# Sequential mutation of a two-helix minibinder against 2-C-methyl-D-erythritol 2,4-cyclodiphosphate synthase

Target, 2-C-methyl-D-erythritol 2,4-cyclodiphosphate synthase from Kosmotoga sp. (possibly one domain of it): MILDEELYRIGFGWDVHRIEKQKGNLYVGGIKVSDDYRAIAHSDGDALIHSLIDAMFGALSEGNIGIIFPSDEKNRGRRSTELLEEAIDVLKKSSFRVVNIDSTVIIKEVNLGDQINEMVILLSDTFGINKRKISIKPKSGNGIYERVLMAYSTLLLERRG
Binder, starting design, 63 residues: GEKRRRALRLIRRAFYDLQDAFEDAVDYAYENGLDVVEVAEREAREFARRMRRVLRRVERELA

Folding the sequences together gives this model.
């Protein structure tokens, strides 16, 4: 008898923040990438991590995002990396494993350069997966976007055999 | 095996195509003063819908 279970799941998530030129901490992928810009956000403004969480909820559940991060005062102000760790705990308890992560980050004002590798290493450690399964592509936005930090992520999952 | 590798190639090709479509729609919205958040939300839902169809088709081929 064959169980009717999905073999693959995919999630796609995105997030966007305006940024302003002001002393502060600008975070992307859990890494401080600038102290000359800050995101205009109620959180730490880490659009890349937020897009990953969004993608993960989409892949694991059809709209059950609010169960993992209920809207209460105790979840406000938490670092995005801490929220990602909680989301990953949900993933680890599932029947799925990560096949790969593919993310794009758009920002004109900050050159992400060598910090991409730092993001990949941090995410590799946080997800507990080989860094070769993680791709982060920085883009300037082709001159279209100004004072914006945007990210979108795709997460492909495979049911454990 | 070989069927799994082919399945993963098909899945990846489909989501790169759909990711490009998402990016194009959001770029167009930003460049033309449209509501980027509304466009991105709509396109993300369409992306998910289309990818689910691709995954179901691939799973039928593996069965």
């Amino acid at each position: 008898m064959i169980l009717d279970e999905e073999l693959y799941r995919i999630g796609f998530g995105w997030d966007v923040h305006r940024i302003e030129k002001q002393k502060g901490n600008l975070y992307v992928g859990g890494i401080k990438v600038s102290d000359d810009y800050r995101a205009i956000a109620h959180s730490d403004g880490d659009a890349l991590i937020h897009s990953l969480i969004d993608a993960m909820f989409g892949a694991l559940s059809e709209g059950n995002i609010g169960i993992i991060f209920p809207s209460d005062e105790k979840n406000r102000g938490r670092r995005s990396t801490e929220l990602l760790e909680e989301a990953i705990d949900v993933l680890k308890k599932s029947s799925f494993r990560v096949v790969n992560i593919d993310s794009t980050v758009i920002i004109k004002e900050v050159n992400l350069g060598d910090q991409i590798n730092e993001m990949v290493i941090l995410l590799s450690d946080t997800f507990g997966i080989n860094k070769r399964k993680i791709s982060i592509k920085p883009k300037s936005g082709n001159g279209i976007y100004e004072r914006v930090l945007m990210a979108y992520s795709t997460l492909l999952l495979e049911r454990r055999g | 095996g070989e069927k799994r590798r082919r399945a993963l190639r098909l899945i990846r090709r489909a989501f790169y195509d759909l990711q490009d479509a998402f990016e194009d729609a959001v770029d167009y919205a930003y460049e033309n003063g449209l509501d980027v958040v509304e466009v991105a939300e709509r396109e993300a839902r369409e992306f998910a819908r289309r990818m689910r169809r691709v995954l179901r088709r691939v799973e039928r081929e593996l069965a």

The target is an enzyme of the non-mevalonate route to isoprenoids. Every structure and every binding effect described here is computed, not measured.

The site is mostly β-strand. Its centre is apolar and aromatic, with target residues Ile10, Phe12, Trp14, Met150 and Tyr152. Charged and polar groups surround it: Glu158 and Arg97 on one side, Lys139 and Asp102 on others, and loops at Glu5 to Leu7 and Ile144 to Tyr145. The binder lays two helices on this surface. In helix 1, Phe22 packs against Phe12, Trp14 and Tyr152, while Arg4 and Glu23 form salt bridges with Glu158 and Lys139. In helix 2, Val37, Ala40, Ala44, Phe47, Met51 and Leu55 follow the strands from Trp14 to Tyr8, and Glu59 reaches the first loop. Each design below is compared with the current lead, which at first is the starting design.

Design 1. The mutation is glutamate 23 to aspartate, in helix 1. Glutamate 23 forms a salt bridge with target Lys139 and both hydrogen-bonds to and packs on Tyr152. The mutation is predicted to impair binding severely, and the current lead stays. The model gives no reliable placement, so new contacts cannot be described. Aspartate keeps the charge but is one carbon shorter, which probably leaves it poorly matched to Lys139 and Tyr152.

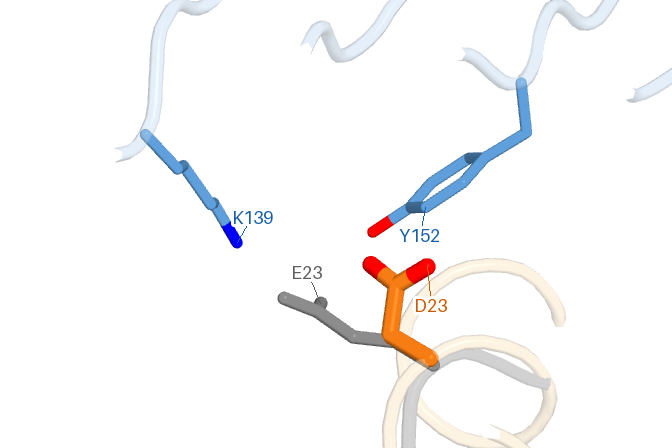
Close-up of glutamate 23 to aspartate, laid onto the earlier design's pose, with target Lys139 and Tyr152; the old side chain is gray, the new one orange and the target blue. Here and below, any dashes link polar atoms that lie close in one sampled model; the description keeps to bonds found in a majority of the models.

Design 2. Two mutations are made together: valine 26 to asparagine in helix 1 and phenylalanine 47 to tyrosine in helix 2. Valine 26 packs on target Met150, and phenylalanine 47 on Phe12. The pair strongly underperforms the current lead in silico and is not kept. Its pose is too uncertain to read. Both mutations add polarity beside apolar target side chains, a likely cost, though the share of each is unknown.

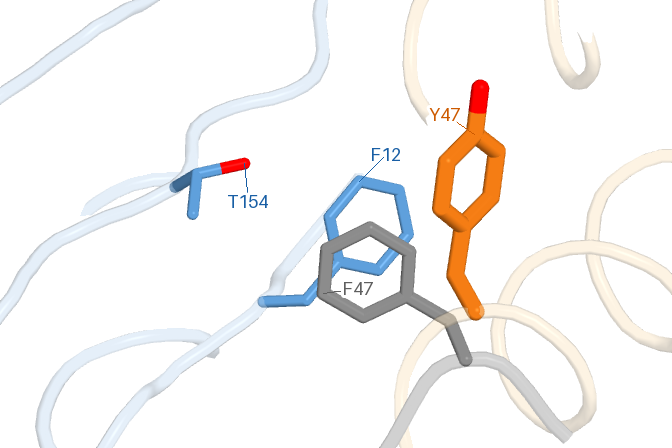
Close-up of phenylalanine 47 to tyrosine, with target Phe12 and Thr154.

Design 3. Three mutations fall in helix 2: glutamate 41 to glutamine, leucine 55 to proline and leucine 62 to histidine. Glutamate 41 packs on target Trp14, leucine 55 covers Tyr8, Arg9 and Ile10, and leucine 62 has no steady contact. Together they are expected to reduce affinity, so the lead does not change. No dependable complex is modelled. Proline tends to disrupt a helix, which makes it the likeliest source of trouble, but the three are not tested separately.

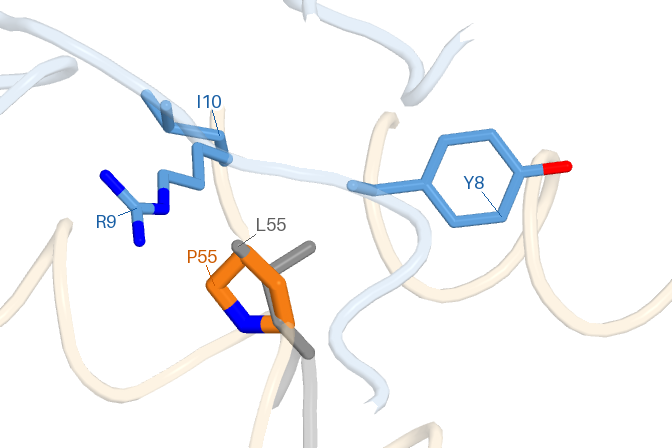
Close-up of leucine 55 to proline, with target Tyr8, Arg9 and Ile10.

Design 4. Arginine 12 to glutamine is combined with phenylalanine 22 to methionine, both in helix 1. Arginine 12 makes only slight contact with target Val99 and Asn100, whereas phenylalanine 22 packs on Phe12, Trp14 and Tyr152. The combination is computed to be highly unfavorable and is set aside. The new contacts cannot be resolved. Replacing an aromatic ring in an aromatic pocket may be the larger loss, although the removed arginine charge could also matter.

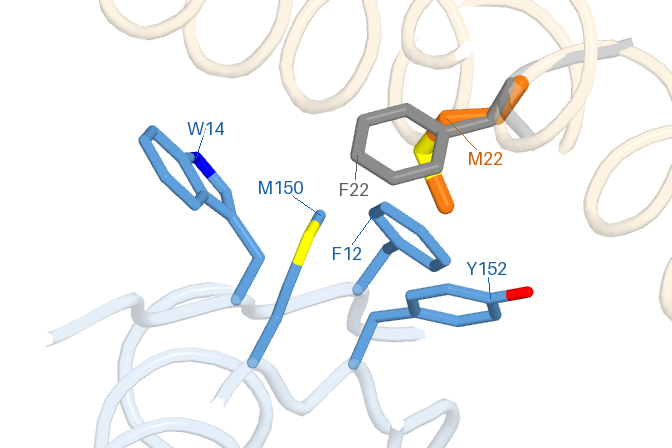
Close-up of phenylalanine 22 to methionine, laid onto the earlier design's pose, with target Phe12, Trp14, Met150 and Tyr152.

Design 5. The single mutation is arginine 4 to tyrosine, near the start of helix 1. Arginine 4 forms a salt bridge with target Glu158 and packs on it, though it also lies close to the like-charged Arg97. The mutation is expected to reduce affinity greatly, and the current lead remains. The variant has no trustworthy pose. Tyrosine is neutral and cannot replace the salt bridge, which probably outweighs any relief from Arg97.

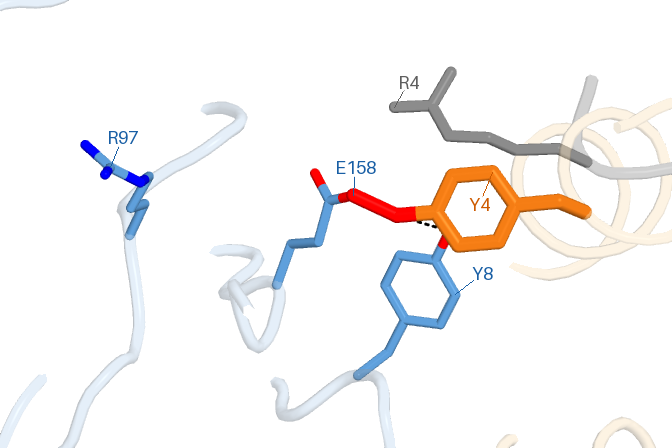
Close-up of arginine 4 to tyrosine, with target Tyr8, Arg97 and Glu158.

Design 6. Tyrosine 16 and phenylalanine 22, both in helix 1, each become leucine. Tyrosine 16 hydrogen-bonds to target Asp102, and phenylalanine 22 packs on Phe12, Trp14 and Tyr152. In silico the pair underperforms by a wide margin, so it is not carried forward. Again the modelled placement is unreliable. Leucine offers neither a hydroxyl group nor an aromatic ring, and either loss could contribute.

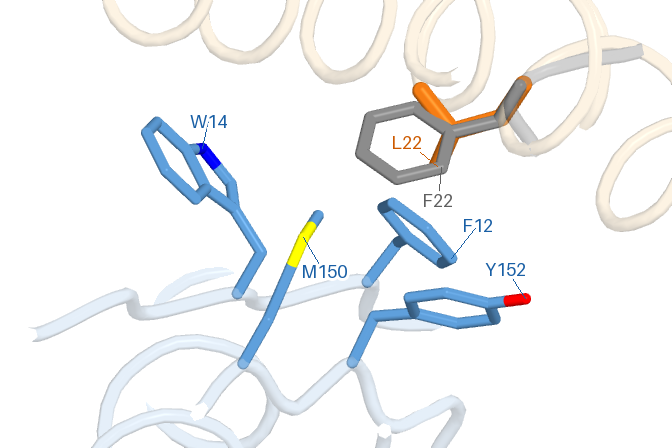
Close-up of phenylalanine 22 to leucine, laid onto the earlier design's pose, with target Phe12, Trp14, Met150 and Tyr152.

Design 7. Glutamine 19 to methionine and tyrosine 30 to phenylalanine are both in helix 1. Glutamine 19 packs on target Tyr152; tyrosine 30 packs on Ile144 and Tyr145 and hydrogen-bonds to the backbone of Glu146. The pair is predicted to improve binding and becomes the current lead. Methionine 19 now packs on Phe12, and phenylalanine 30 adds Val148 and Met150 while giving up the hydrogen bond. Greater apolar contact is a plausible reason, shared between the two.

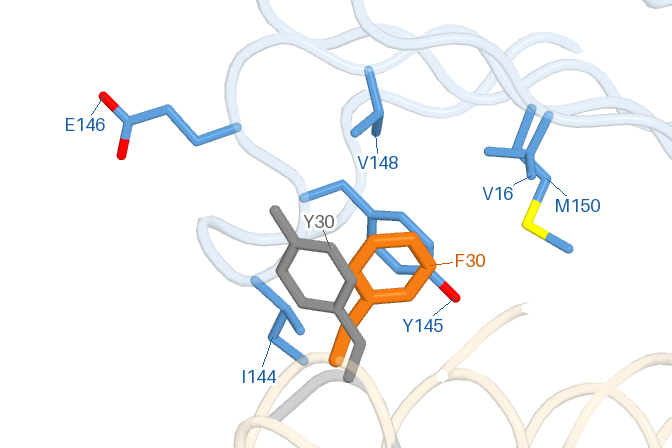
Close-up of tyrosine 30 to phenylalanine, with target Val16, Ile144, Tyr145, Glu146, Val148 and Met150.

Design 8. Leucine 18 to valine is a single mutation in helix 1, at a position with no steady target contact. It outperforms the current lead in silico and replaces it. Valine 18 makes no steady contact either, so the interface does not explain the gain.

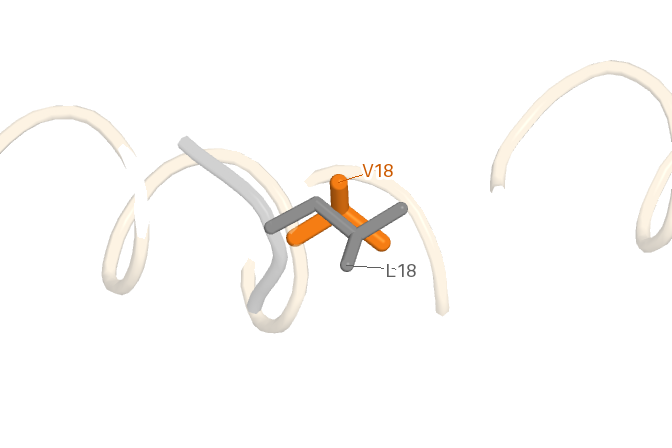
Close-up of leucine 18 to valine, where no target residue is close enough to be drawn.

Design 9. Phenylalanine 30 to leucine joins glutamate 31 to alanine, toward the end of helix 1. Phenylalanine 30 packs on target Tyr145, Val148 and Met150; glutamate 31 only grazes Ile144. The result is computed to be strongly unfavorable, and the lead is retained. Leucine 30 keeps Tyr145 but loses Val148 and Met150, while alanine 31 touches Ile144 as lightly as before. The smaller, non-aromatic side chain at 30 probably fills the site less well, though the lost charge at 31 is not ruled out.

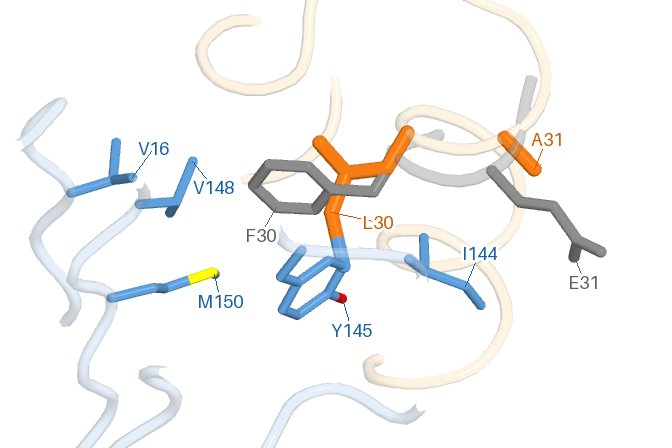
Close-up of phenylalanine 30 to leucine and glutamate 31 to alanine, with target Val16, Ile144, Tyr145, Val148 and Met150.

Design 10. Leucine 8 to glutamine in helix 1 is paired with glutamate 59 to histidine in helix 2. Leucine 8 packs on target Tyr8 and Val99; glutamate 59 packs on Glu6 and Leu7 and hydrogen-bonds to the backbone of Leu7 and Tyr8. The pair is predicted to impair binding, leaving the lead as it was. Glutamine 8 retains only Tyr8, and histidine 59 makes just a faint contact with Glu5. Lost backbone hydrogen bonds and lost apolar packing may both contribute.

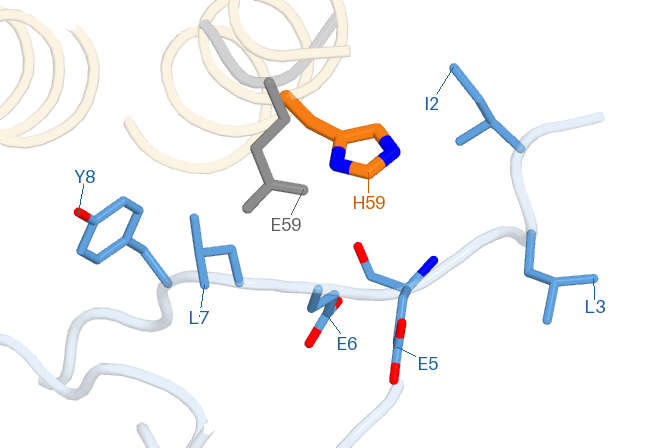
Close-up of glutamate 59 to histidine, with target Ile2, Leu3, Glu5, Glu6, Leu7 and Tyr8.

Design 11. Three mutations are introduced: phenylalanine 15 to glutamine in helix 1, with valine 37 to lysine and glutamate 59 to asparagine in helix 2. Phenylalanine 15 packs on target Thr154, valine 37 on Trp14, and glutamate 59 holds the same loop contacts as before. The set is expected to enhance affinity and is adopted as the current lead. Glutamine 15 hydrogen-bonds to Thr154 and also packs on Ile10, lysine 37 adds Val16, and asparagine 59 preserves the loop contacts. The new polar pairing with Thr154 may help, but the gain belongs to the set.

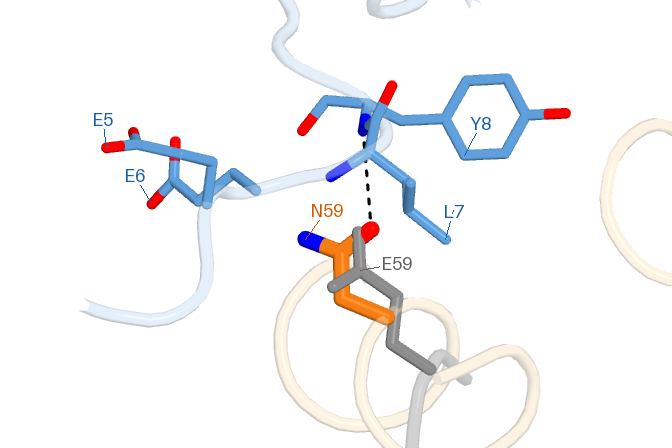
Close-up of glutamate 59 to asparagine, with target Glu5, Glu6, Leu7 and Tyr8.

Design 12. Tyrosine 16 to phenylalanine in helix 1 accompanies lysine 37 to arginine and alanine 40 to serine in helix 2. Tyrosine 16 now only brushes target Asp102, lysine 37 packs on Trp14 and Val16, and alanine 40 on Trp14. Predicted binding is essentially unchanged, and the lead is kept. All three contacts persist, as might be expected from replacements so close in size.

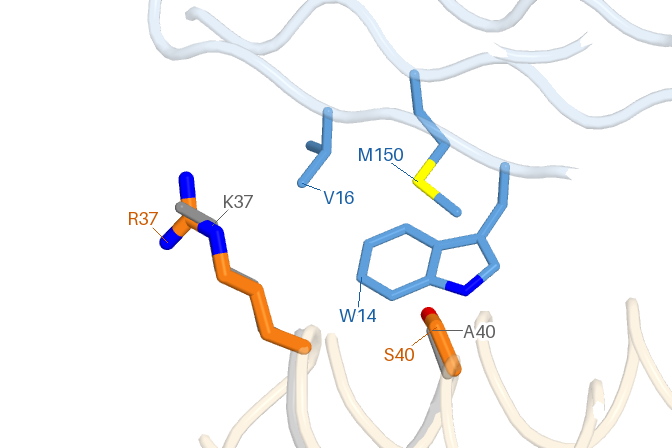
Close-up of lysine 37 to arginine and alanine 40 to serine, with target Trp14, Val16 and Met150.

Design 13. Methionine 51 to leucine and leucine 55 to valine are both in helix 2. Methionine 51 packs on target Ile10, and leucine 55 on Tyr8, Arg9 and Ile10. The pair is computed to be favorable and becomes the current lead. Leucine 51 gains Phe12, while valine 55 drops Arg9 but keeps Tyr8 and Ile10. Elsewhere, glutamine 15 exchanges its hydrogen bond to Thr154 for one to Asn100, and valine 18 now reaches Phe12. Better apolar packing near Phe12 is a reasonable inference, not separable between the two mutations.

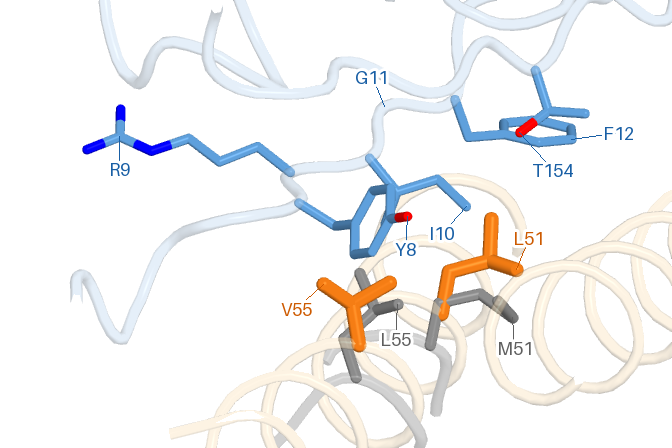
Close-up of leucine 55 to valine and methionine 51 to leucine, with target Tyr8, Arg9, Ile10, Gly11, Phe12 and Thr154.

Design 14. Glutamate 41 to serine is a single mutation in helix 2, where glutamate 41 has only marginal contact with target Trp14. The design performs on a par with the current lead in silico, which therefore stands. Serine 41 meets Trp14 just as lightly, suggesting that neither the charge nor the length of glutamate matters much here.

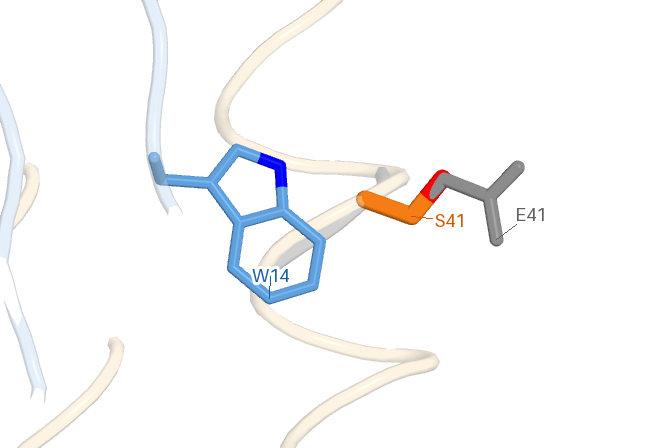
Close-up of glutamate 41 to serine, with target Trp14.

Design 15. Leucine 51 to valine and arginine 52 to methionine, in helix 2, are combined with alanine 63 to phenylalanine at the chain end. Leucine 51 packs on target Ile10 and Phe12; arginine 52 and alanine 63 have slight contact with Ile10 and Leu3. The trio is predicted to impair binding severely and is dropped. Valine 51 loses Phe12, although methionine 52 packs on Ile10 and phenylalanine 63 on Leu7 and Tyr8. The shorter side chain at 51 may contribute, but the contacts alone do not account for so large a loss.

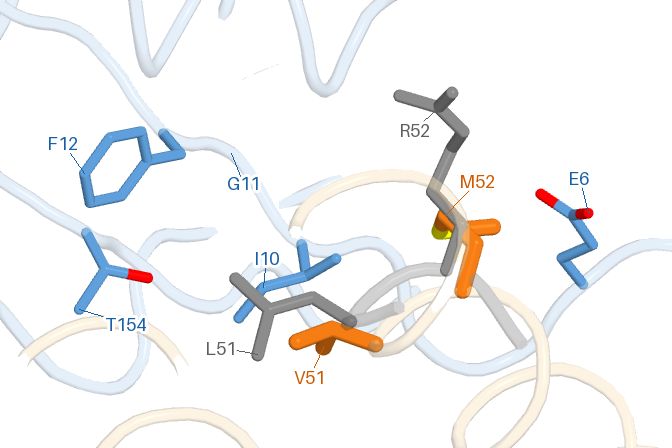
Close-up of leucine 51 to valine and arginine 52 to methionine, with target Glu6, Ile10, Gly11, Phe12 and Thr154.

Design 16. Lysine 37 to tryptophan is a single mutation at the start of helix 2, where lysine 37 packs on target Trp14 and Val16. It is expected to leave affinity about the same, so the lead holds. Tryptophan 37 keeps Trp14 and loses Val16, while alanine 44 gains contact with Trp14. Packing on Trp14 appears to be satisfied by either side chain, with no clear need for the lysine charge.

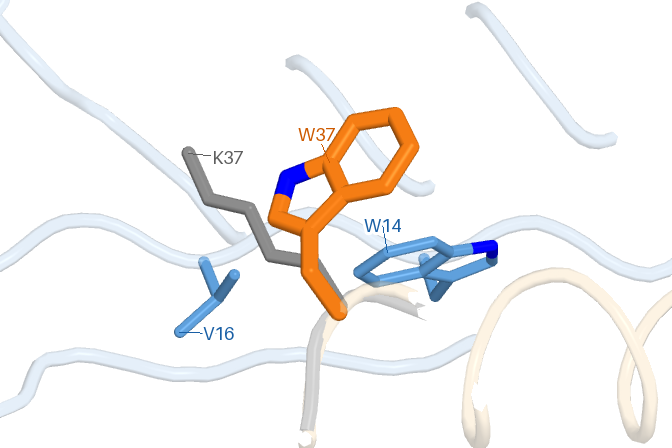
Close-up of lysine 37 to tryptophan, with target Trp14 and Val16.

Design 17. Methionine 19 to phenylalanine in helix 1 is made with asparagine 59 to tyrosine in helix 2. Methionine 19 packs on target Asp102, Ser103, Tyr152, Ser153 and Thr154; asparagine 59 packs on Glu5 and Glu6 and hydrogen-bonds to the backbone of Glu5, Leu7 and Tyr8. The pair is computed to be highly unfavorable and is rejected. Phenylalanine 19 keeps its contacts and adds Phe12 and Thr104, but tyrosine 59 retains only the hydrogen bond to Glu5. Those lost hydrogen bonds are a possible cause, though the bulk added at 19 may also matter.

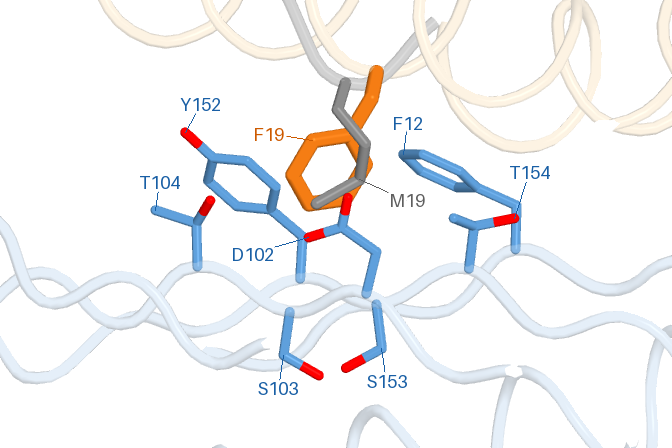
Close-up of methionine 19 to phenylalanine, with target Phe12, Asp102, Ser103, Thr104, Tyr152, Ser153 and Thr154.

Design 18. Aspartate 27 to asparagine is a single mutation in helix 1. Aspartate 27 packs on target Ile144 and Tyr145 and hydrogen-bonds to Tyr145 through both its side chain and its backbone. No meaningful change in binding is predicted, and the current lead remains. Asparagine 27 reproduces every one of these contacts, so the negative charge seems dispensable.

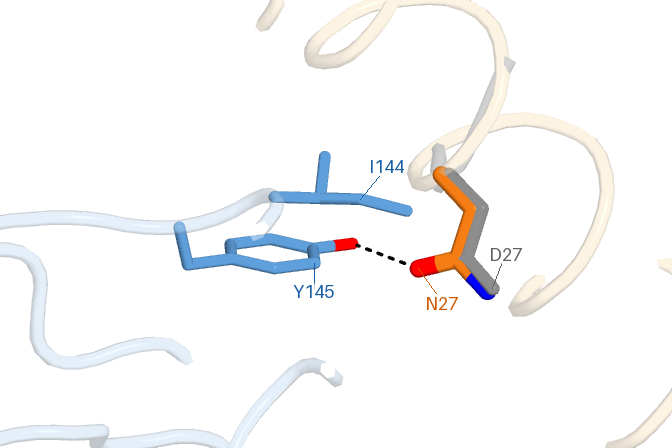
Close-up of aspartate 27 to asparagine, with target Ile144 and Tyr145.

The overall best is therefore Design 13, which is predicted to bind far better than the starting design. It carries eight mutations, accumulated through Designs 7, 8, 11 and 13.

Final binder sequence: GEKRRRALRLIRRAQYDVMDAFEDAVDYAFENGLDVKEVAEREAREFARRLRRVVRRVNRELA

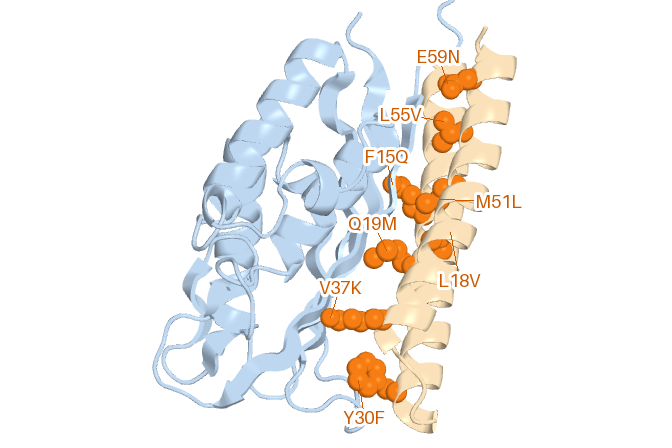
The whole final complex, with the target pale blue, the binder pale orange and the side chains that differ from the start shown as orange spheres.

What this target wants from a binder, as far as the predictions go, is an apolar core held between specific polar contacts. For helix 1, they favor phenylalanine at 22 against Phe12, Trp14, Met150 and Tyr152; methionine and leucine there both appear in much weaker designs, though always beside a second mutation. Phenylalanine at 30 suits Tyr145 and Val148, and methionine at 19 suits the surface around Tyr152, with the same caution about paired mutations. The clearest charge requirements come from single mutations: arginine at 4 for Glu158, and glutamate, not the shorter aspartate, at 23 for Lys139.

In helix 2, leucine at 51 and valine at 55 are favored as a pair over Ile10, Phe12 and Tyr8. Position 59 needs a side chain that can hydrogen-bond to the backbone of the Glu5 to Tyr8 loop: glutamate and asparagine do this, while histidine and tyrosine lose some or all of it in weaker designs. Positions 27, 37 and 41 are more forgiving, since single mutations there change little. The predictions advise against putting polar groups beside Met150 or Phe12, proline within helix 2, or the loss of either salt bridge. They also show that added contacts do not guarantee a better design, and that a gain such as valine 18 can arise without an evident contact to explain it.